Scientist: The target is a nucleotidyltransferase from unclassified Eubacteriales, or possibly one domain of it, and the binder is an 88-residue minibinder.

Target sequence: MNSTIILNTIKKYRNNFIEYGISKIGLFGSYINDSNNEESDIDILIKFEEGKKNFDNYISIKFLLEDIFNKKVDLVDEDCIREELKYSILGSVMYV

Starting binder sequence: MSELDKKVERIVKNPKQFLRPSKDYVKQYLEEYPELQEILDILENDSLSDIEKAERMFEAMVRNPKVFPDPKYWEEFGKKVVAKLRKQ

In silico complex, binder last:
Amino acid sequence: MNSTIILNTIKKYRNNFIEYGISKIGLFGSYINDSNNEESDIDILIKFEEGKKNFDNYISIKFLLEDIFNKKVDLVDEDCIREELKYSILGSVMYV
Amino acid sequence: MSELDKKVERIVKNPKQFLRPSKDYVKQYLEEYPELQEILDILENDSLSDIEKAERMFEAMVRNPKVFPDPKYWEEFGKKVVAKLRKQ
């Protein structure tokens, strides 16, 4: 599984992500940097629309992504990125 | 089957697939919502079984409507999960 397959799959489910209040969704981390292996989590960056950030939406996105990819997904809110990681993540992320 | 019932079935099938993402959520938003510390303490308590963690987490969510709006929804959700987990 490579970044192209992951990104195209996310595009296919765009309406589901919109329904859960996601305004931006992208791939970062090992799958974008071609450093992934069989144990690698899929690193997904999201941003919620105003008023849509809640636990029910978060867990629904997490369940959907893990069902789609049959792998553990590390779901990171763009607004919660640690300052020291900001340039690395935002500089490499590929948004769908 | 309702969307709630689908979530209940998923959690009952593998509670760790709910508990692990719940811990990730709490850690990510703890600075914004200090009330989540109670739930983090539950999820990190290695003396609790997965059923006990789920039960206490839902109870804490019901007590924290500022972070988890609609306490009746979370109460119903939790009761369904715990009841089915205890029947296994």

Where does the binder sit?

Colleague: Mainly on a target helix that presents hydrophobic Phe55, Tyr58, Ile59 and Phe63 among charged Asp56, Lys62, Glu66 and Asp67. The site extends to Lys53 in a loop, the strand from Leu75 to Asp77, and Cys80. The binder's second helix supplies most of the contacts. All the structures and effects on binding here come from computation, not experiment.

Scientist: What does F18Y+V62I do to the starting binder?

Colleague: That design ranks lower, so it is set aside. In the binder's second helix, Tyr18 lies against the target's Phe55, Ile59 and Phe63, just as Phe18 does. Binder position 62, in the fourth helix, has no lasting target contact either way. The binder's Pro21 and Met57 lose hydrophobic contacts, but neither mutation can be singled out as the cause.

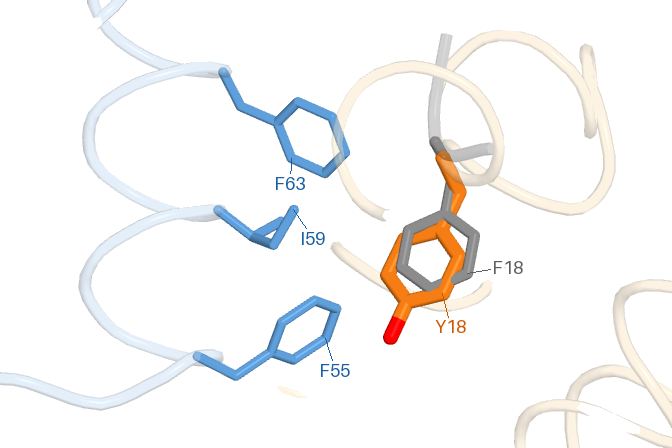
F18Y beside the target's Phe55, Ile59 and Phe63, with the old side chain in gray, the new one in orange and target residues in blue. Only one of the repeated predictions is pictured each time, with dashes for its possible hydrogen bonds; the discussion ignores those that don't recur across predictions.

Scientist: And F18Y+S22A?

Colleague: This pair is predicted to strengthen binding and becomes the working design. Tyr18 keeps the same three partners, and Ala22, one turn along, rests on the target's Phe55 as Ser22 did. The binder's Gln28 gains a hydrogen bond to target Tyr58, while a few other contacts drop away. A methyl group may suit an aromatic neighbor better than a hydroxyl, and alanine favors helices, but the credit belongs to the pair.

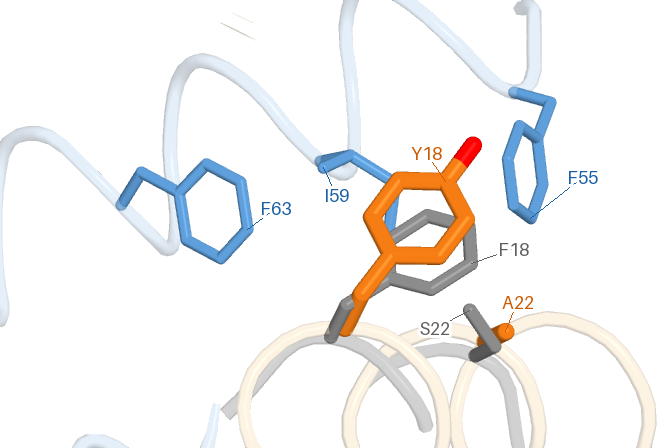
F18Y+S22A with the target's Phe55, Ile59 and Phe63.

Scientist: What about R20Y+Y29H, both in the second helix?

Colleague: It ranks far lower. Tyr20 removes Arg20's positive charge from beside the target's Lys72, but finds no stable partner. Tyr29 lies against target Lys53, Tyr58, Asp77 and Cys80 and hydrogen-bonds to Asp77, whereas the smaller His29 retains only Cys80. The salt bridge from binder Asp24 to target Lys62 also goes. Losing the tyrosine's network is a plausible cause, though Tyr20 may share the blame.

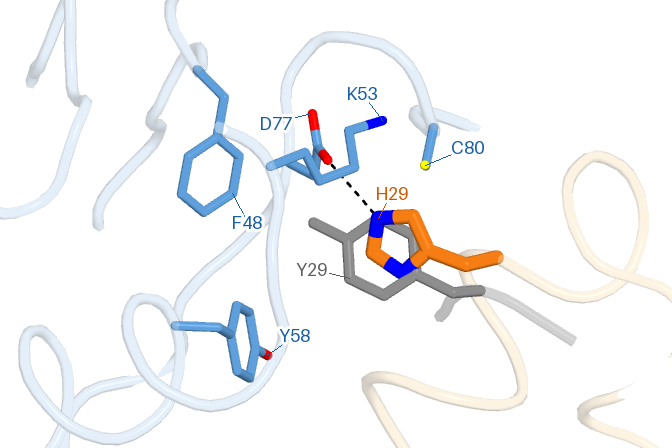
Y29H with the target's Phe48, Lys53, Tyr58, Asp77 and Cys80.

Scientist: How does F68V fare, in a binder loop?

Colleague: It is expected to reduce affinity sharply. Phe68 presses against the target's Phe55, and valine seems too short to reach it. The binder's Tyr73 also loses its hold on target Asp56, and contacts gained elsewhere apparently don't compensate.

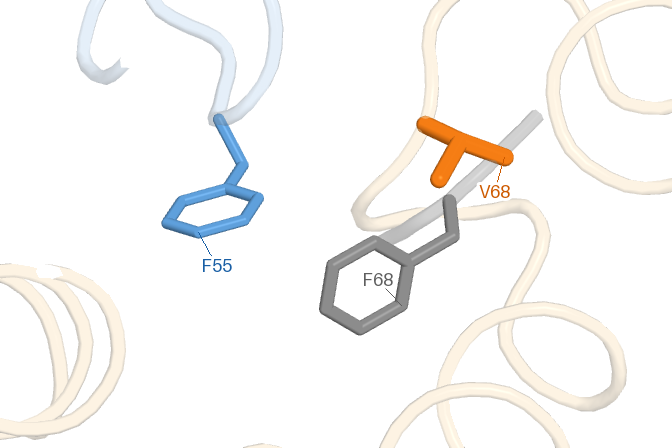
F68V and the target's Phe55.

Scientist: What if the mutation is F68M?

Colleague: That is predicted to be neutral, and the working design keeps Phe68. Methionine maintains the contact with target Phe55, which suggests that a long, flexible hydrophobic side chain can stand in for the ring.

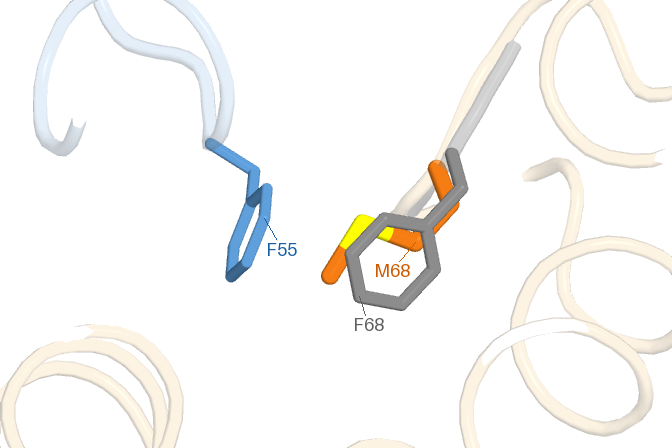
F68M and the target's Phe55.

Scientist: What happens with F77K, in the binder's fifth helix?

Colleague: The design ranks higher, and Lys77 is carried forward. Phe77 only grazes the target's Asp56, while lysine forms a salt bridge with it. The binder's Lys7 also settles against that aspartate. The gain probably comes from giving a carboxylate a complementary charge in place of a nonpolar ring.

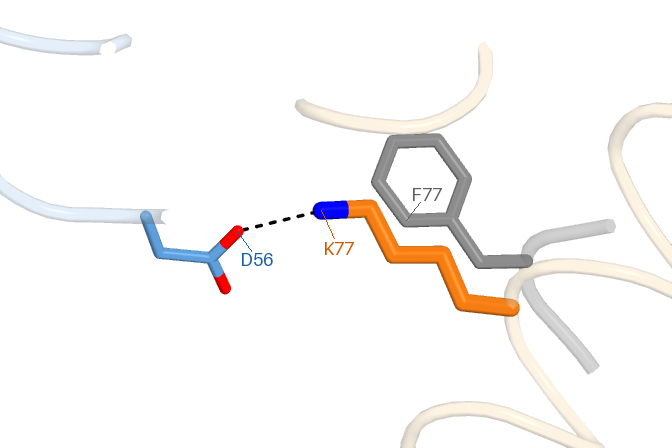
F77K and the target's Asp56.

Scientist: Back in the second helix, what does D24Y do?

Colleague: It is predicted to weaken binding greatly. Asp24 forms a salt bridge with the target's Lys62. Tyrosine gives that up and merely brushes target Tyr58 and Asp74, so its extra bulk seems to buy little. The binder's Tyr29 loses contact with Tyr58 too.

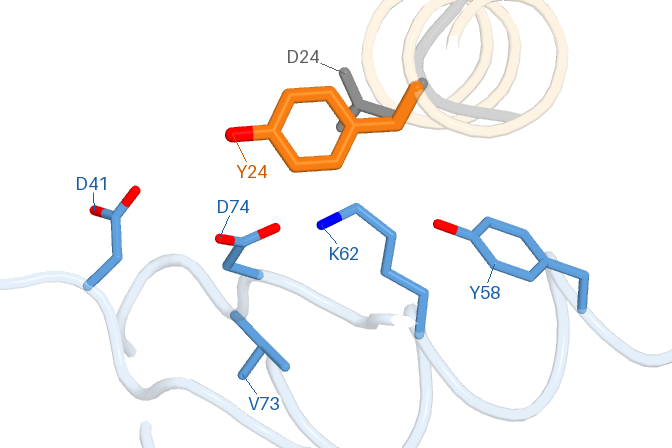
D24Y with the target's Asp41, Tyr58, Lys62, Val73 and Asp74.

Scientist: And D24V?

Colleague: Valine also ranks far lower. It makes only glancing contact with target Tyr58 and Leu75, and the Lys62 bridge is gone again. So are the binder's Arg20 bridge to target Glu66 and part of Gln28's grip on the target strand. With a large and a small uncharged replacement both costly, the negative charge looks important.

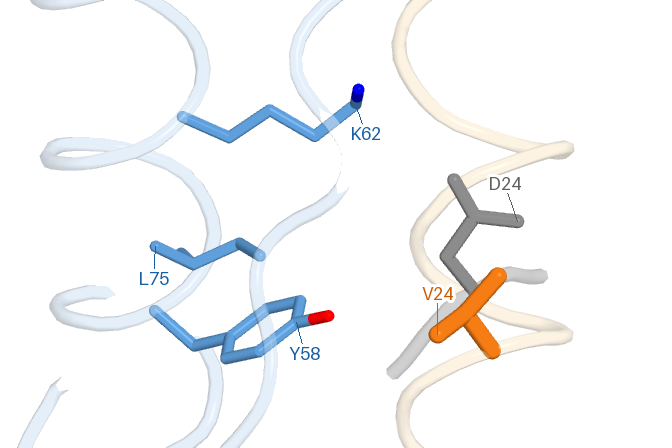
D24V with the target's Tyr58, Lys62 and Leu75.

Scientist: What comes of Q17R+A22S, in the same helix?

Colleague: The pair is predicted to be strongly deleterious. In the working design, Gln17 skims the target's Phe63 and Ala22 sits on Phe55. The variant cannot be placed on the target with confidence, so its contacts offer no explanation. Ser22 is present in the starting binder, which makes Arg17 a suspect, but its effect isn't isolated.

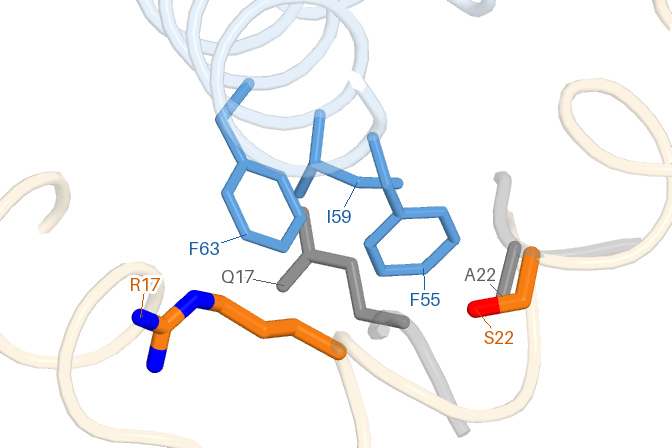
Q17R+A22S laid onto the earlier design's pose, with the target's Phe55, Ile59 and Phe63.

Scientist: What about A22L by itself?

Colleague: A large drop in affinity is expected. Leucine still touches target Phe55, and the binder's Gln17 and Tyr25 gain contacts, but both the Arg20 bridge to target Glu66 and the Asp24 bridge to target Lys62 break. My inference is that this spot has little room, and a larger side chain nudges the helix out of position.

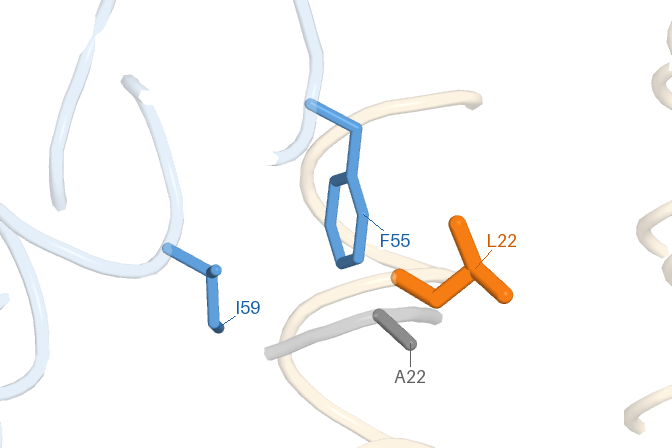
A22L with the target's Phe55 and Ile59.

Scientist: How does Y33D do, in the loop after that helix?

Colleague: It ranks much lower. Tyr33 has only marginal contact with the target's Lys53, and aspartate makes a salt bridge there. However, the binder's distant first helix changes partners: Lys7 leaves target Asp56, Arg10 leaves target Phe63, and Leu4 and Ile11 make new contacts. The tyrosine may support the binder's own structure, though the local contacts don't explain the loss.

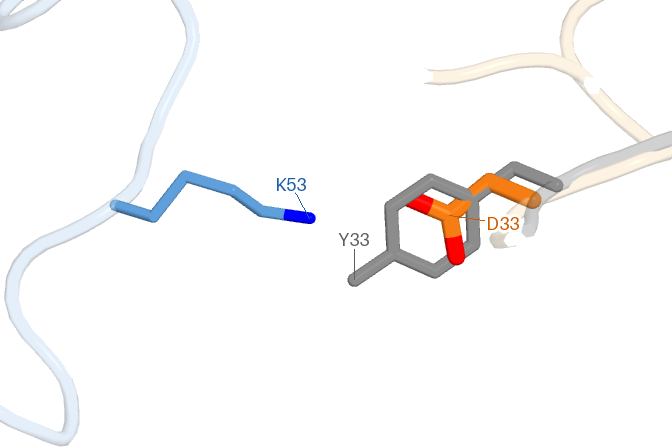
Y33D and the target's Lys53.

Scientist: And Y73K, in the fifth helix?

Colleague: That mutation is predicted to weaken binding. Tyr73 both lies against target Asp56 and hydrogen-bonds to it, and lysine trades this for a salt bridge. With the binder's Lys7 and Lys77 already serving that aspartate, a third positive charge may add less than the tyrosine provides.

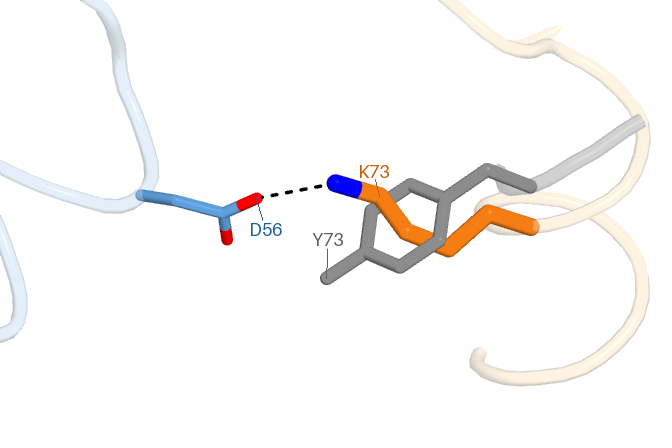
Y73K and the target's Asp56.

Scientist: What does R10E+Y25I do?

Colleague: This design ranks far lower. Arg10, in the first helix, rests on target Phe63 and pairs with Asp67, while Glu10 holds no contact and could be repelled by that aspartate. Tyr25, in the second helix, covers target Asn54, Phe55 and Tyr58. Ile25 instead meets Ile59, Ser60 and Phe63, because the binder adopts a different pose. Either mutation could drive that shift.

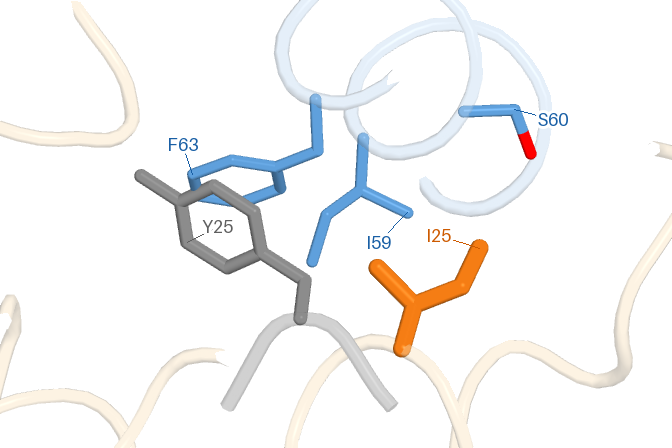
Y25I with the target's Ile59, Ser60 and Phe63, the old binder laid onto the new pose.

Scientist: Returning to binder position 68, what about F68Y?

Colleague: It is expected to reduce affinity markedly. The ring still meets target Phe55, but the binder's Arg20 and Asp24 lose their salt bridges, much as with A22L. The added hydroxyl may not fit here and may displace the second helix. Taken with valine and methionine, this suggests a need for reach without a polar tip.

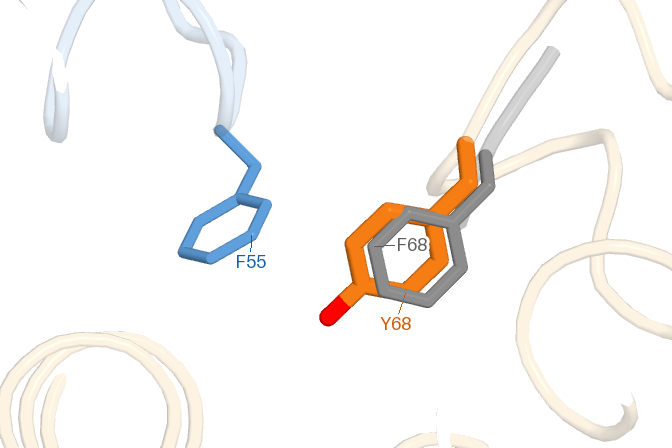
F68Y and the target's Phe55.

Scientist: What happens with P21F, in the second helix?

Colleague: It is predicted to be beneficial and joins the working design. Pro21 touches the target's Ile59 and Lys62, and phenylalanine keeps both while reaching Phe63 and Glu66. The binder's Gln17 now lies on Phe63 and hydrogen-bonds to Glu66, and Asp24 meets target Tyr58, although Gln28 loses its hydrogen bond to that tyrosine. The ring probably covers hydrophobic surface that proline leaves open.

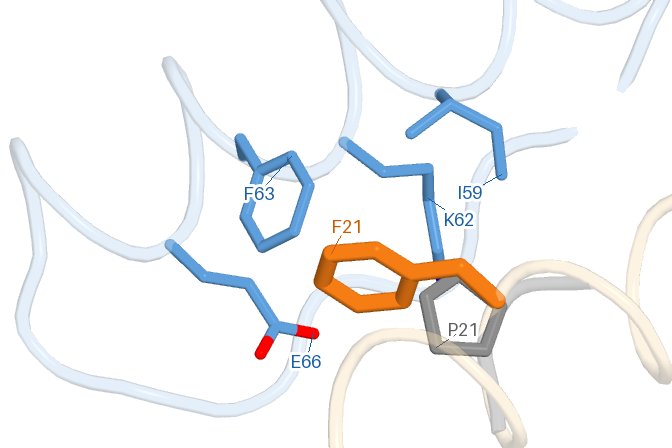
P21F with the target's Ile59, Lys62, Phe63 and Glu66.

Scientist: With Phe21 in place, how does Q17M fare?

Colleague: It ranks about the same, so Gln17 stays. Methionine keeps the contact with target Phe63 but gives up the hydrogen bond to Glu66. The binder's Lys7 also loses its bridge to target Asp56, and Phe21 its contact with Ile59. The hydrogen bond seems dispensable, or is offset by better nonpolar contact.

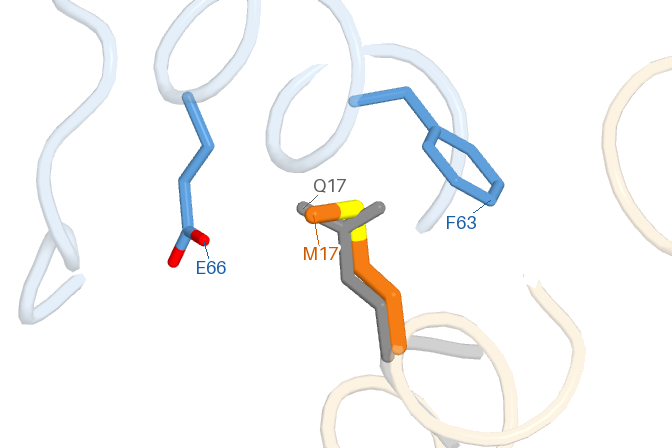
Q17M with the target's Phe63 and Glu66.

Scientist: And E32S, at the end of that helix?

Colleague: The predicted effect is neutral, and Glu32 is retained. Serine drops the salt bridge to target Lys53 and makes no lasting contact, and the binder's Lys7 bridge disappears again. Ion pairs at the rim of an interface often add little, since water competes for both partners.

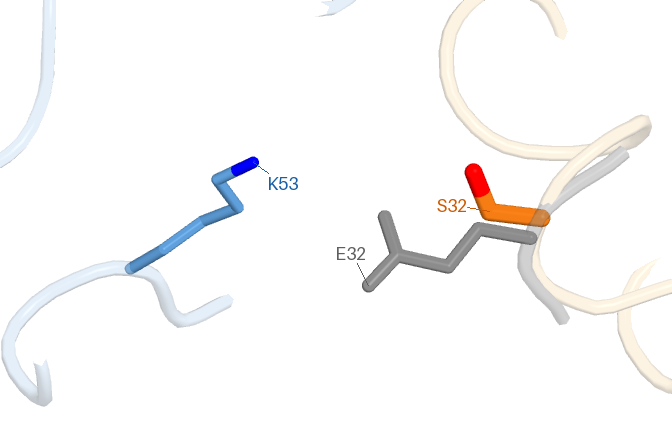
E32S and the target's Lys53.

Scientist: Which design is best overall?

Colleague: The one carrying F18Y+P21F+S22A+F77K. It ranks far higher than the starting binder, and its interface is predicted with confidence.

Final binder sequence: MSELDKKVERIVKNPKQYLRFAKDYVKQYLEEYPELQEILDILENDSLSDIEKAERMFEAMVRNPKVFPDPKYWEEKGKKVVAKLRKQ

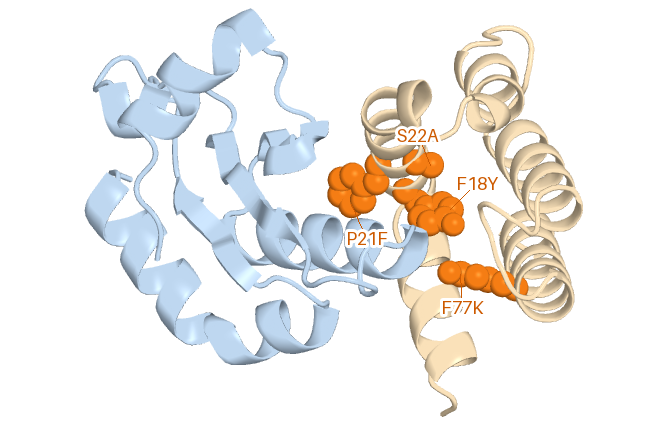
The whole final complex, with the target in pale blue, the binder in pale orange and the side chains that differ from the start as orange spheres.

Scientist: So what does this target want from a binder?

Colleague: The predictions favor close-fitting cover for the target's Phe55, Tyr58, Ile59 and Phe63. On the binder, that means aromatic rings at 18, 21 and 25, a small residue such as alanine at 22, and phenylalanine or methionine at 68. Binder Gln28 and Tyr29 hold the region around the target's Asp77, although they and Tyr25 are never changed alone.

Among polar contacts, the predictions favor an acid at binder position 24 facing target Lys62, and binder Lys77 and Tyr73 facing target Asp56. The binder's Arg10 and Arg20 pair with target Asp67 and Glu66, with their individual value uncertain. Binder position 17 tolerates methionine, and 32 tolerates serine.

They disfavor bulk at binder position 22, a short or hydroxyl-tipped side chain at 68, and loss of the charge at 24. They also argue against trading Tyr33 or Tyr73 for a charged residue, since a new salt bridge can cost more than it brings.